# A nanobody against the helix and strand surface of a DUF503 protein

The target was a DUF503 domain-containing protein from a Deltaproteobacteria bacterium.

Target sequence: MVIGTLKVQVRIEGSRSLKDKRRVLKSVKDRISNMNIATAEVEDQELWQVSTLGFATVSNDPGHANSTMDHLMNLLMRHPGMDIVDSHLEIVHL

Starting nanobody (VHH) sequence: QVQLVETGGGLVQPGGSLRLSCTASGFTLGSIMTTWYRQAPGKQRELVAVIFSVGDGTNYTDSVRGRFTISRDNTKNMVYLQMNSLKPEDTAVYYCNVSTGSSWGQGTQVTVSS

Here is the predicted structure of the unmutated complex.
Amino acid sequence: MVIGTLKVQVRIEGSRSLKDKRRVLKSVKDRISNMNIATAEVEDQELWQVSTLGFATVSNDPGHANSTMDHLMNLLMRHPGMDIVDSHLEIVHL
Amino acid sequence: QVQLVETGGGLVQPGGSLRLSCTASGFTLGSIMTTWYRQAPGKQRELVAVIFSVGDGTNYTDSVRGRFTISRDNTKNMVYLQMNSLKPEDTAVYYCNVSTGSSWGQGTQVTVSS
């Protein structure tokens, strides 16, 4: 069993409140809702313009897990209203 | 421990070109998502380009699309950032980062000034 994980830190420069940040994060969650990816804000919950997002996918194949994370990263780079400032990917074999 | 080394920075005139290089000791870059970031003085670090772990897929932030090209050479265990049509706003320290590492190297300074 293989688990692909991606943790990204993003800046949401246009955000002026926690409500503004949550709107952007919901948009991300909606766009990936059919990709078999679990998603959560894992750090920076109190910050208006910064968020650390965690993503995970389960697969039987490391190549597939990597491809899913590649597609996810591509989607995050194109998402309006946020900029990626750090990223960390792991492929875990269980 | 992953160590990343960025090289190839320098001073260039607007419209000039530079090629940055990233290498890592202790592992192979060709199987790992590798990114270039940059940070200008007093500004937030920003992602510039990515080369994906599977195939030759790449992507770029809008400010550099069409001017910068990320590539890899697996025979040399190197990832490159070819920067063309450089502008003063590209002035920054450039860092490479790998998907499995969380630490930043020293980076390489790029200065675009007349």

Residues are numbered sequentially along each chain, without an antibody numbering scheme. All structures and outcomes here were computed, and no affinity was measured.

The site combined a helical face, including target Asp70, Met73, Asn74 and Met77, with a strand running from target Asp83 to Leu89. On the helical side, binder Met33, Val50 and Phe52 supplied packing, while binder Ser53, Val54 and Asn59 made hydrogen bonds. Along the strand, the binder's framework residues Tyr37 and Leu47 did both, and its CDR3 loop lay against target His88 and Leu89.

Each step was built on the best design so far, called the current lead, and compared with it.

## CDR3 and the target strand

Step 1 made S99A in CDR3, giving a binder likely on par with the starting design. Binder Ser99 had packed against target Leu89. Alanine kept that contact and added a hydrogen bond between the two backbones. The serine hydroxyl appeared dispensable beside this hydrophobic residue, but the extra bond brought no clear benefit, and the substitution was not kept.

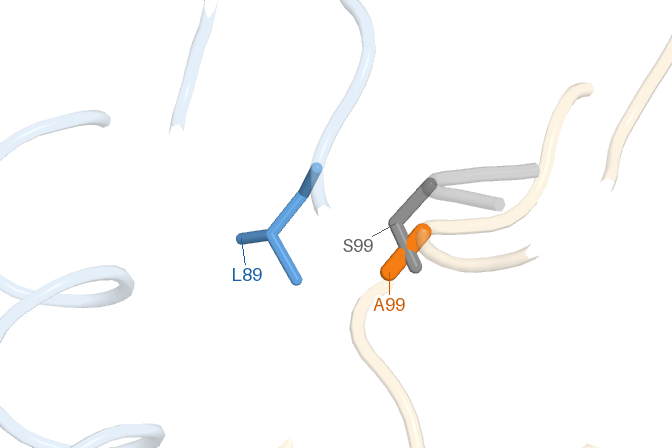
S99A beside target Leu89, with the old side chain in gray, the new one in orange and target residues in blue. Here and below, any dashes link polar atoms that lie close in one sampled model; some don't hold up in repeat predictions, and the text doesn't count them.

Step 2 combined G55N and G57S in CDR2 with G101N in CDR3, and the model left the interface about as strong as before. Binder positions 55 and 57 had no steady target contact before or after. The backbone of binder Gly101 had hydrogen-bonded to target His88, which Asn101 only grazed, and binder Met33 lost its packing on target Asp70. These losses seemed tolerable, and the starting design remained the current lead.

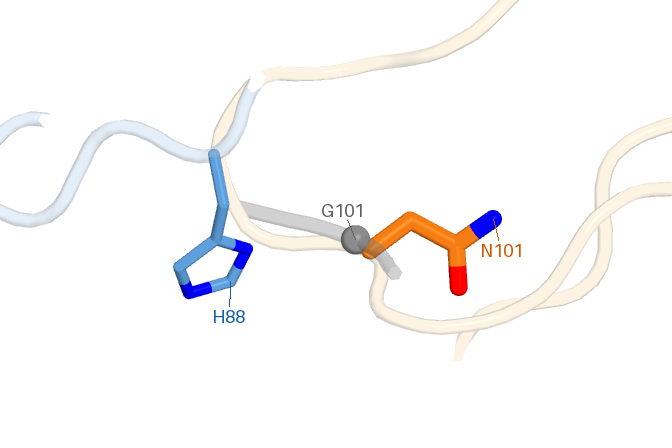
G101N beside target His88.

Step 3 joined L29V in CDR1 with S99A and G101N, after which the complex was predicted to be more stable. Binder residue 29 made no steady target contact as leucine or valine. Binder Ala99 packed on target Leu89 and hydrogen-bonded through its backbone to both that residue and target His88, while Asn101 again gave up the glycine's bond. Elsewhere, the backbone of binder Ser31 gained a bond to target Asn66.

The smaller residue at position 29 may have let CDR1 settle differently, but it was never tested alone, so the gain belonged to the combination. All three substitutions entered the current lead.

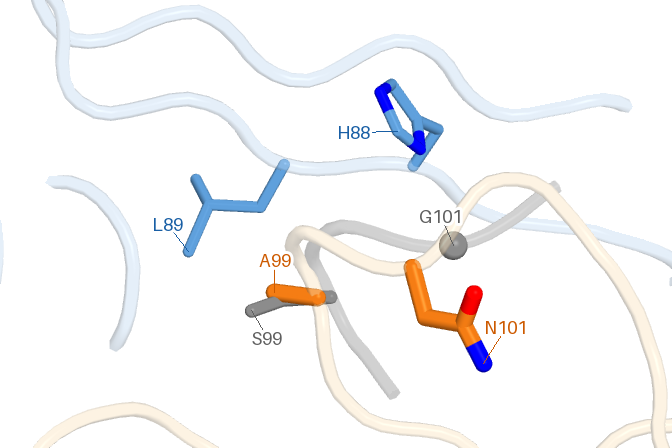
S99A and G101N beside target His88 and Leu89.

## CDR1 and the other binding loops

In step 4, with I32Y applied in CDR1, predicted binding was maintained. Binder Ile32 had packed against target Leu89, and the longer tyrosine also reached target Ile91. An aromatic ring is a reasonable partner for these aliphatic side chains, yet the wider contact gave no clear advantage. Isoleucine stayed.

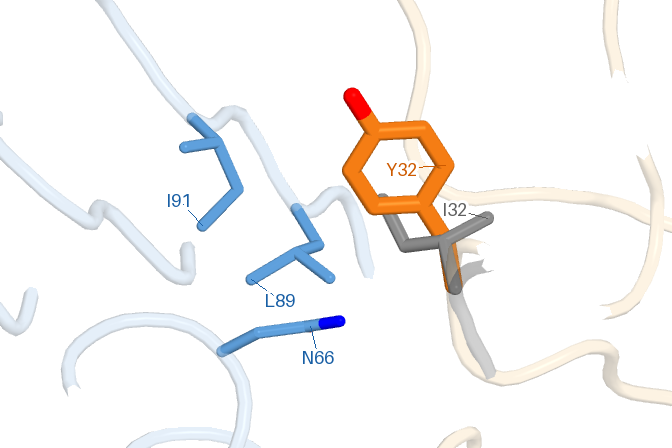
I32Y with target Asn66, Leu89 and Ile91.

Step 5 made I32F, and the binder was expected to bind equally well. Phenylalanine packed on target Leu89 as isoleucine had, and binder Ser53 gained a hydrogen bond to target Asn66. Together with the tyrosine result, this suggested that position 32 accepted bulky hydrophobic groups without rewarding extra size. The current lead was unchanged.

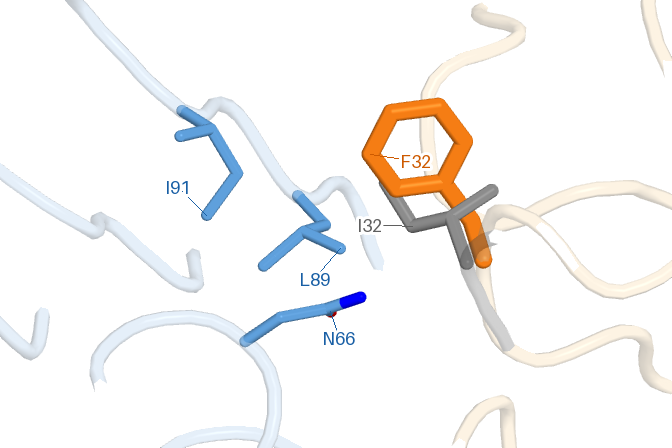
I32F with target Asn66, Leu89 and Ile91.

In step 6, when N59M in CDR2 was modeled together with A99Q and T100Y in CDR3, the complex was greatly destabilized. Binder Asn59 had hydrogen-bonded to target Asn74 and packed on target Met77. Binder Ala99 had lain against the strand, and Thr100 had lightly touched target His88 and Leu89.

The variant could not be placed on the target with confidence, so its contacts were unknown. Methionine lacks asparagine's amide, and the larger CDR3 side chains may have crowded the strand, but these effects could not be separated. The set was discarded.

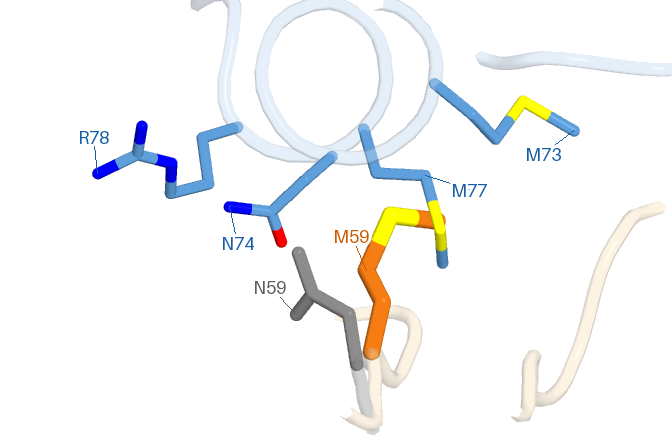
N59M with target Met73, Asn74, Met77 and Arg78, with the variant laid onto the earlier design's pose.

Step 7 made S31T in CDR1, giving a binder likely level with the current lead. The backbone of binder Ser31 had hydrogen-bonded to target Asn66, whereas threonine made only a glancing contact there. That bond therefore appeared to contribute little by itself. Serine was retained.

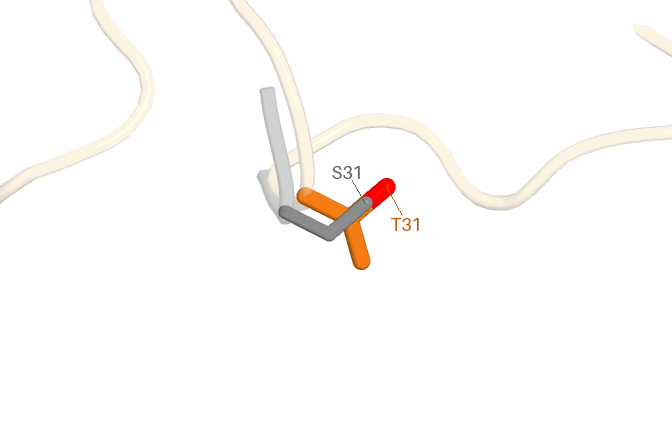
S31T, with no target residue close enough to be drawn.

Step 8 made A99P in CDR3, and the model indicated a stronger interface. Where binder Ala99 had packed only on target Leu89, proline spread across target Ser87, His88 and Leu89. It kept the backbone bond to Leu89 and lost the one to His88. Binder Ser53 gained a hydrogen bond to target Asn66, and binder Asn59 gained one to the backbone of target Asn74. Binder Ile32 lost its packing on target Leu89, and a salt bridge from binder Arg45 to target Asp86 disappeared.

Proline offers a compact nonpolar ring and restricts its own backbone, so it plausibly held CDR3 in a shape that fitted the strand. It was carried into the current lead.

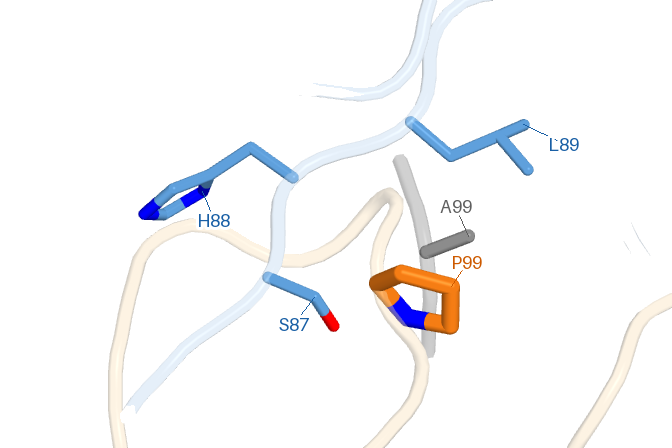
A99P beside target Ser87, His88 and Leu89.

Step 9 made S31R in CDR1, after which the computed complex was less stable. Arginine kept the serine's backbone bond to target Asn66, and binder Pro99 even gained a backbone bond to target His88. The contacts did not explain the decline. The long, charged side chain found no partner of its own and was not kept.

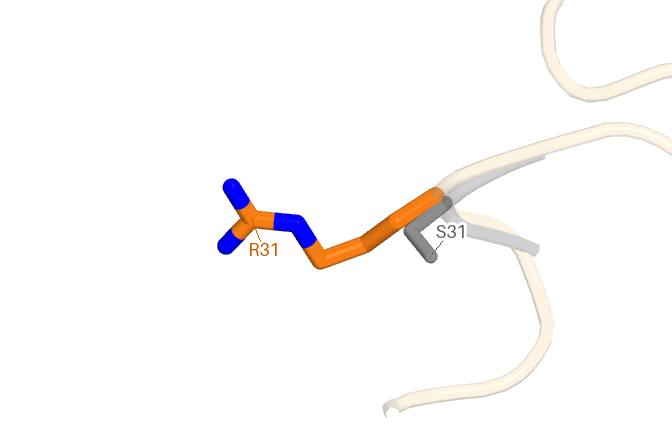
S31R, with no target residue close enough to be drawn.

## CDR2 on the helical face and the loops beside Leu89

In step 10, with N59V applied in CDR2, predicted binding was sharply reduced. Binder Asn59 had hydrogen-bonded to both the side chain and backbone of target Asn74 while packing on target Met77. Valine packed on target Met77 and Arg78 but could form neither bond, and binder Pro99 lost its contact with target Ser87.

Nonpolar packing apparently could not replace the amide pairing. This was consistent with step 6, where methionine had occupied the position. Asparagine stayed.

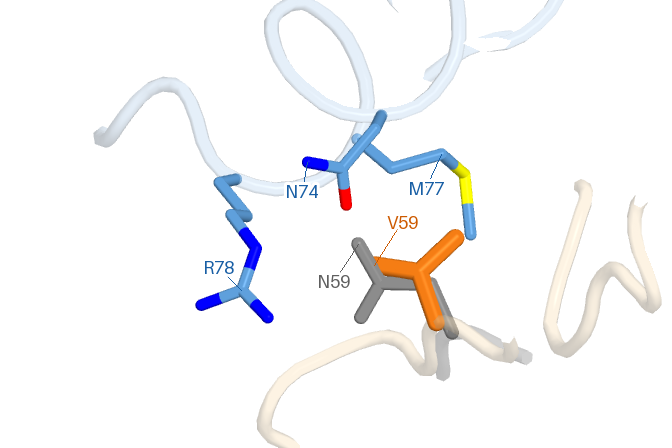
N59V with target Asn74, Met77 and Arg78.

Step 11 made F52H in CDR2, and the binder was expected to bind much worse. Binder Phe52 had packed on target Asp70, Met73 and Asn74, and histidine touched the same residues, so the contact pattern alone did not account for the loss. A likely reason was that the smaller, more polar imidazole covered the methionine less well and cost more to strip of water. Phenylalanine was retained.

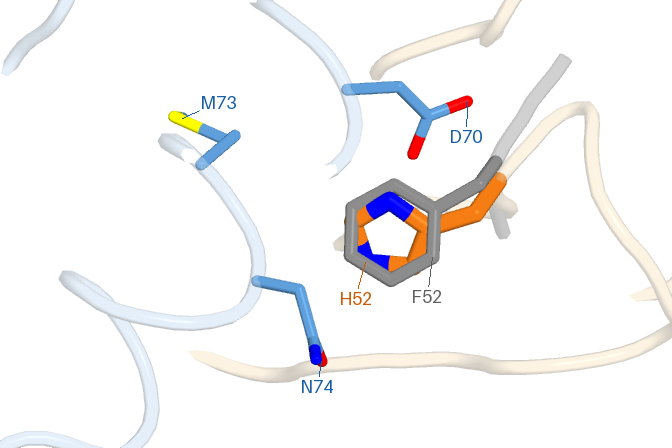
F52H with target Asp70, Met73 and Asn74.

In step 12, when T100F was modeled in CDR3, the complex was severely destabilized. Binder Thr100 had packed on target Leu89, but the phenylalanine variant yielded no reliable binding pose. Although a phenyl ring can pair well with leucine, there may have been no room for one here, or the loop may have needed threonine to hold its shape. Either reading also fitted the tyrosine variant in step 6. Threonine stayed.

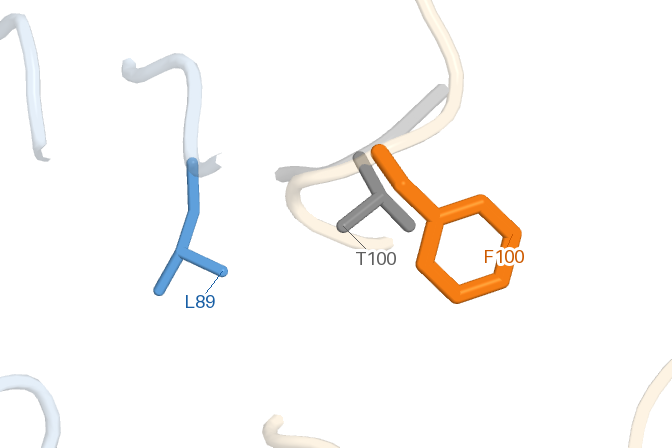
T100F beside target Leu89, with the variant laid onto the earlier design's pose.

Step 13 combined I32Q in CDR1, G55D in CDR2 and P99A in CDR3, giving what was likely a poorer binder than the current lead. Binder Ile32 had brushed target Asn66 and Leu89, while glutamine brushed only Asn66. Binder residue 55 remained without a steady contact. Binder Ala99 still packed on target Leu89 but lost proline's backbone bond and wider packing.

Binder Thr100 also came off target Leu89, and the bonds that binder Ser53 and Asn59 had gained in step 8 disappeared. The pattern suggested a looser fit on both sides of the site, without singling out a substitution. None was kept.

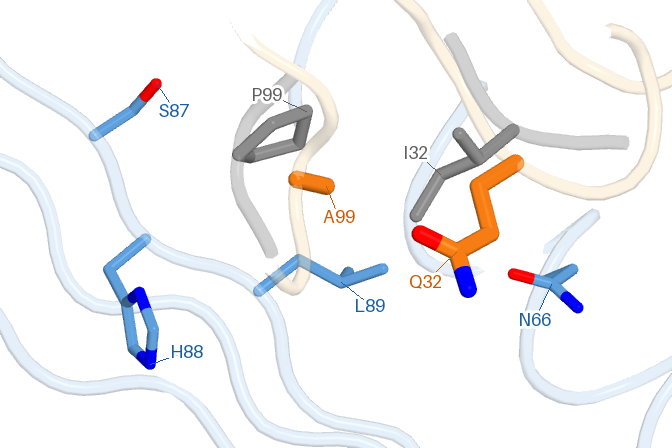
P99A and I32Q with target Asn66, Ser87, His88 and Leu89.

Step 14 made V54Y in CDR2, and the model indicated a strengthened interface. Binder Val54 had contributed a backbone hydrogen bond to target Asp70. Tyrosine gave that up but packed on target Gly63 and Ser67 and hydrogen-bonded to the backbone of Gly63. Binder Ile32 also regained its packing on target Leu89.

Glycine and serine leave a helix surface relatively open, which probably let the ring lie close and its hydroxyl reach the main chain. Tyr54 joined the current lead.

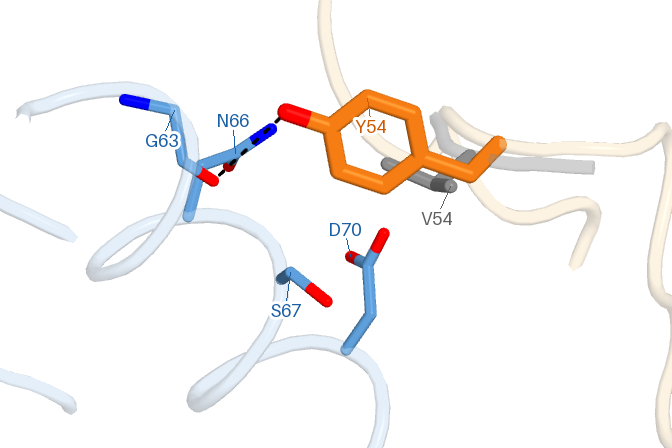
V54Y with target Gly63, Asn66, Ser67 and Asp70.

Step 15 combined I32Q, Y54V and P99A, after which the complex was predicted to be far less stable. Binder Gln32 made no steady contact where isoleucine had packed on target Leu89. Binder Val54 touched target Ser67 and recovered its backbone bond to target Asp70, but lost tyrosine's hold on target Gly63. Binder Ala99 kept only its packing and backbone bond with target Leu89.

Binder Ser53 lost its bond to target Asn66, and binder Thr100 its packing on target Leu89. The large decline was consistent with undoing two earlier gains at once, though the glutamine's share was unknown. The current lead stood.

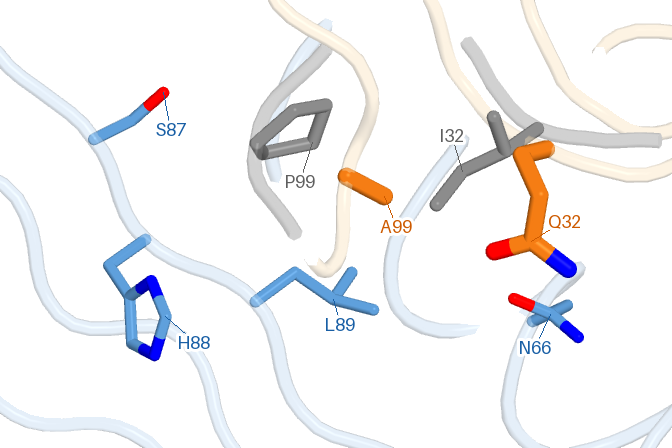
P99A and I32Q with target Asn66, Ser87, His88 and Leu89.

## CDR3 around target His88

In step 16, with S102R applied in CDR3, binding was predicted to hold steady. Binder Ser102 had made no lasting target contact, whereas arginine packed on target His88 and hydrogen-bonded to it. The cost of ordering and partly desolvating a flexible side chain may have offset those contacts. The substitution was not carried forward.

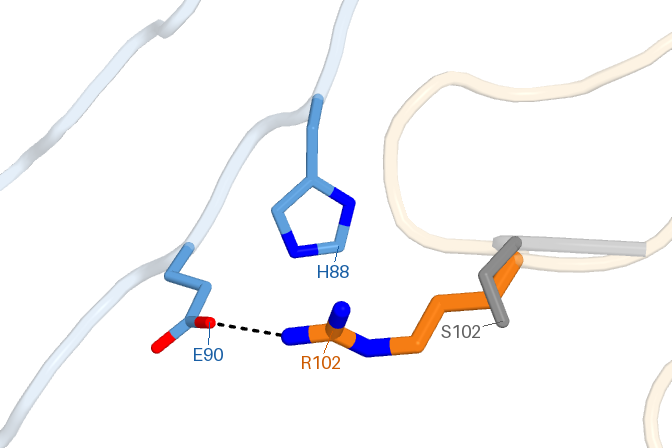
S102R with target His88 and Glu90.

Step 17 made P99A alone, and the binder was expected to bind worse. Alanine kept the packing and backbone bond with target Leu89 and added a backbone bond to target His88, but no longer packed on target Ser87 or His88. Binder Tyr54 and Asn59 lost their bonds to the backbones of target Gly63 and Asn74, respectively.

The decline came even though binder Glu46 no longer sat close to the like-charged target Asp83. This isolated reversal supported step 8 and suggested that proline helped seat the whole binder. It stayed in the current lead.

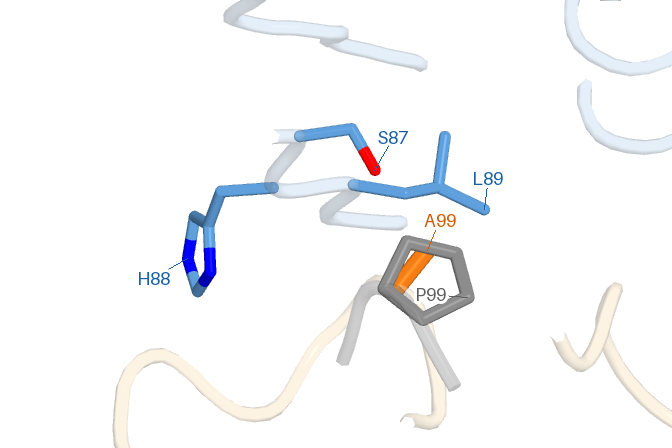
P99A beside target Ser87, His88 and Leu89.

In step 18, when G55D, P99A and S102R were modeled together, the complex was strongly destabilized. Binder Ala99 hydrogen-bonded through its backbone to target His88 and Leu89 but retained none of proline's packing. Binder Arg102 packed on target His88 without the bond seen in step 16, and binder Glu46 again moved away from target Asp83.

Binder Asp55, like the glycine before it, had no steady contact. It may have disturbed CDR2 beside Tyr54, since the decline exceeded that of P99A alone and S102R alone had been neutral. G55D was never isolated, however, and the set was discarded.

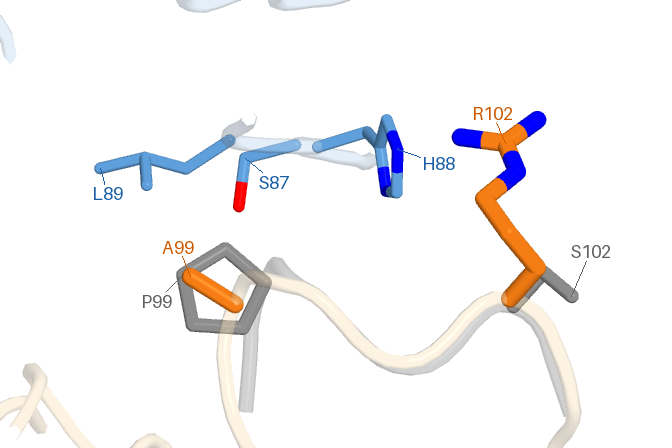
P99A and S102R with target Ser87, His88 and Leu89.

## The resulting design and the target's preferences

The best design overall came from step 14 and carried L29V, V54Y, S99P and G101N relative to the start. It was predicted to bind far better than the starting nanobody, with a confidently modeled interface.

Final sequence: QVQLVETGGGLVQPGGSLRLSCTASGFTVGSIMTTWYRQAPGKQRELVAVIFSYGDGTNYTDSVRGRFTISRDNTKNMVYLQMNSLKPEDTAVYYCNVPTNSSWGQGTQVTVSS

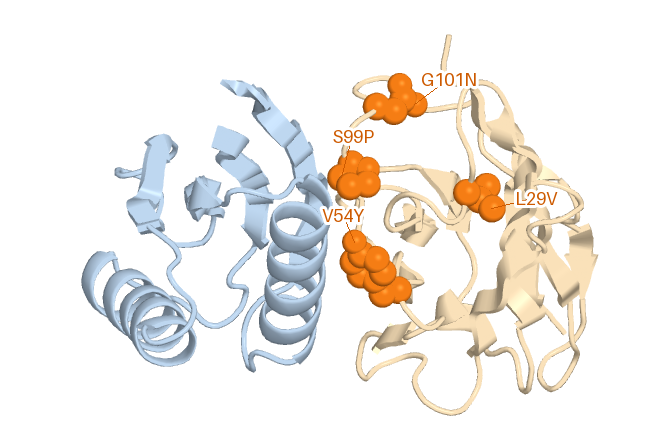
The whole final complex, with the target in pale blue, the binder in pale orange and the side chains that differ from the start as orange spheres.

On the helical face, the predictions favored a hydrophobic aromatic ring at binder position 52, over target Met73, and an amide at binder position 59, paired with target Asn74. They preferred tyrosine to valine at binder position 54, where it reached target Gly63 and Ser67. Binder Met33, Val50 and Ser53 supported this face but were never varied.

Along the strand, the predictions favored proline at binder position 99, spanning target Ser87 to Leu89, followed by the compact Thr100. Isoleucine, phenylalanine and tyrosine served about equally at binder position 32. Framework Tyr37 and Leu47 hydrogen-bonded to the strand's backbone and also went untested, as did the like-charge pairs of binder Glu46 with target Asp83 and binder Arg65 with target Arg78.

The predictions argued against histidine at binder position 52, a nonpolar replacement at 59, an aromatic ring at 100, arginine at 31 and a return to alanine at 99. Gln32 and Asp55 appeared only in poorer combinations and remained suspect. Overall, the models favored close packing on both helix and strand with the pairing to target Asn74 preserved, while added contacts at the margins brought little.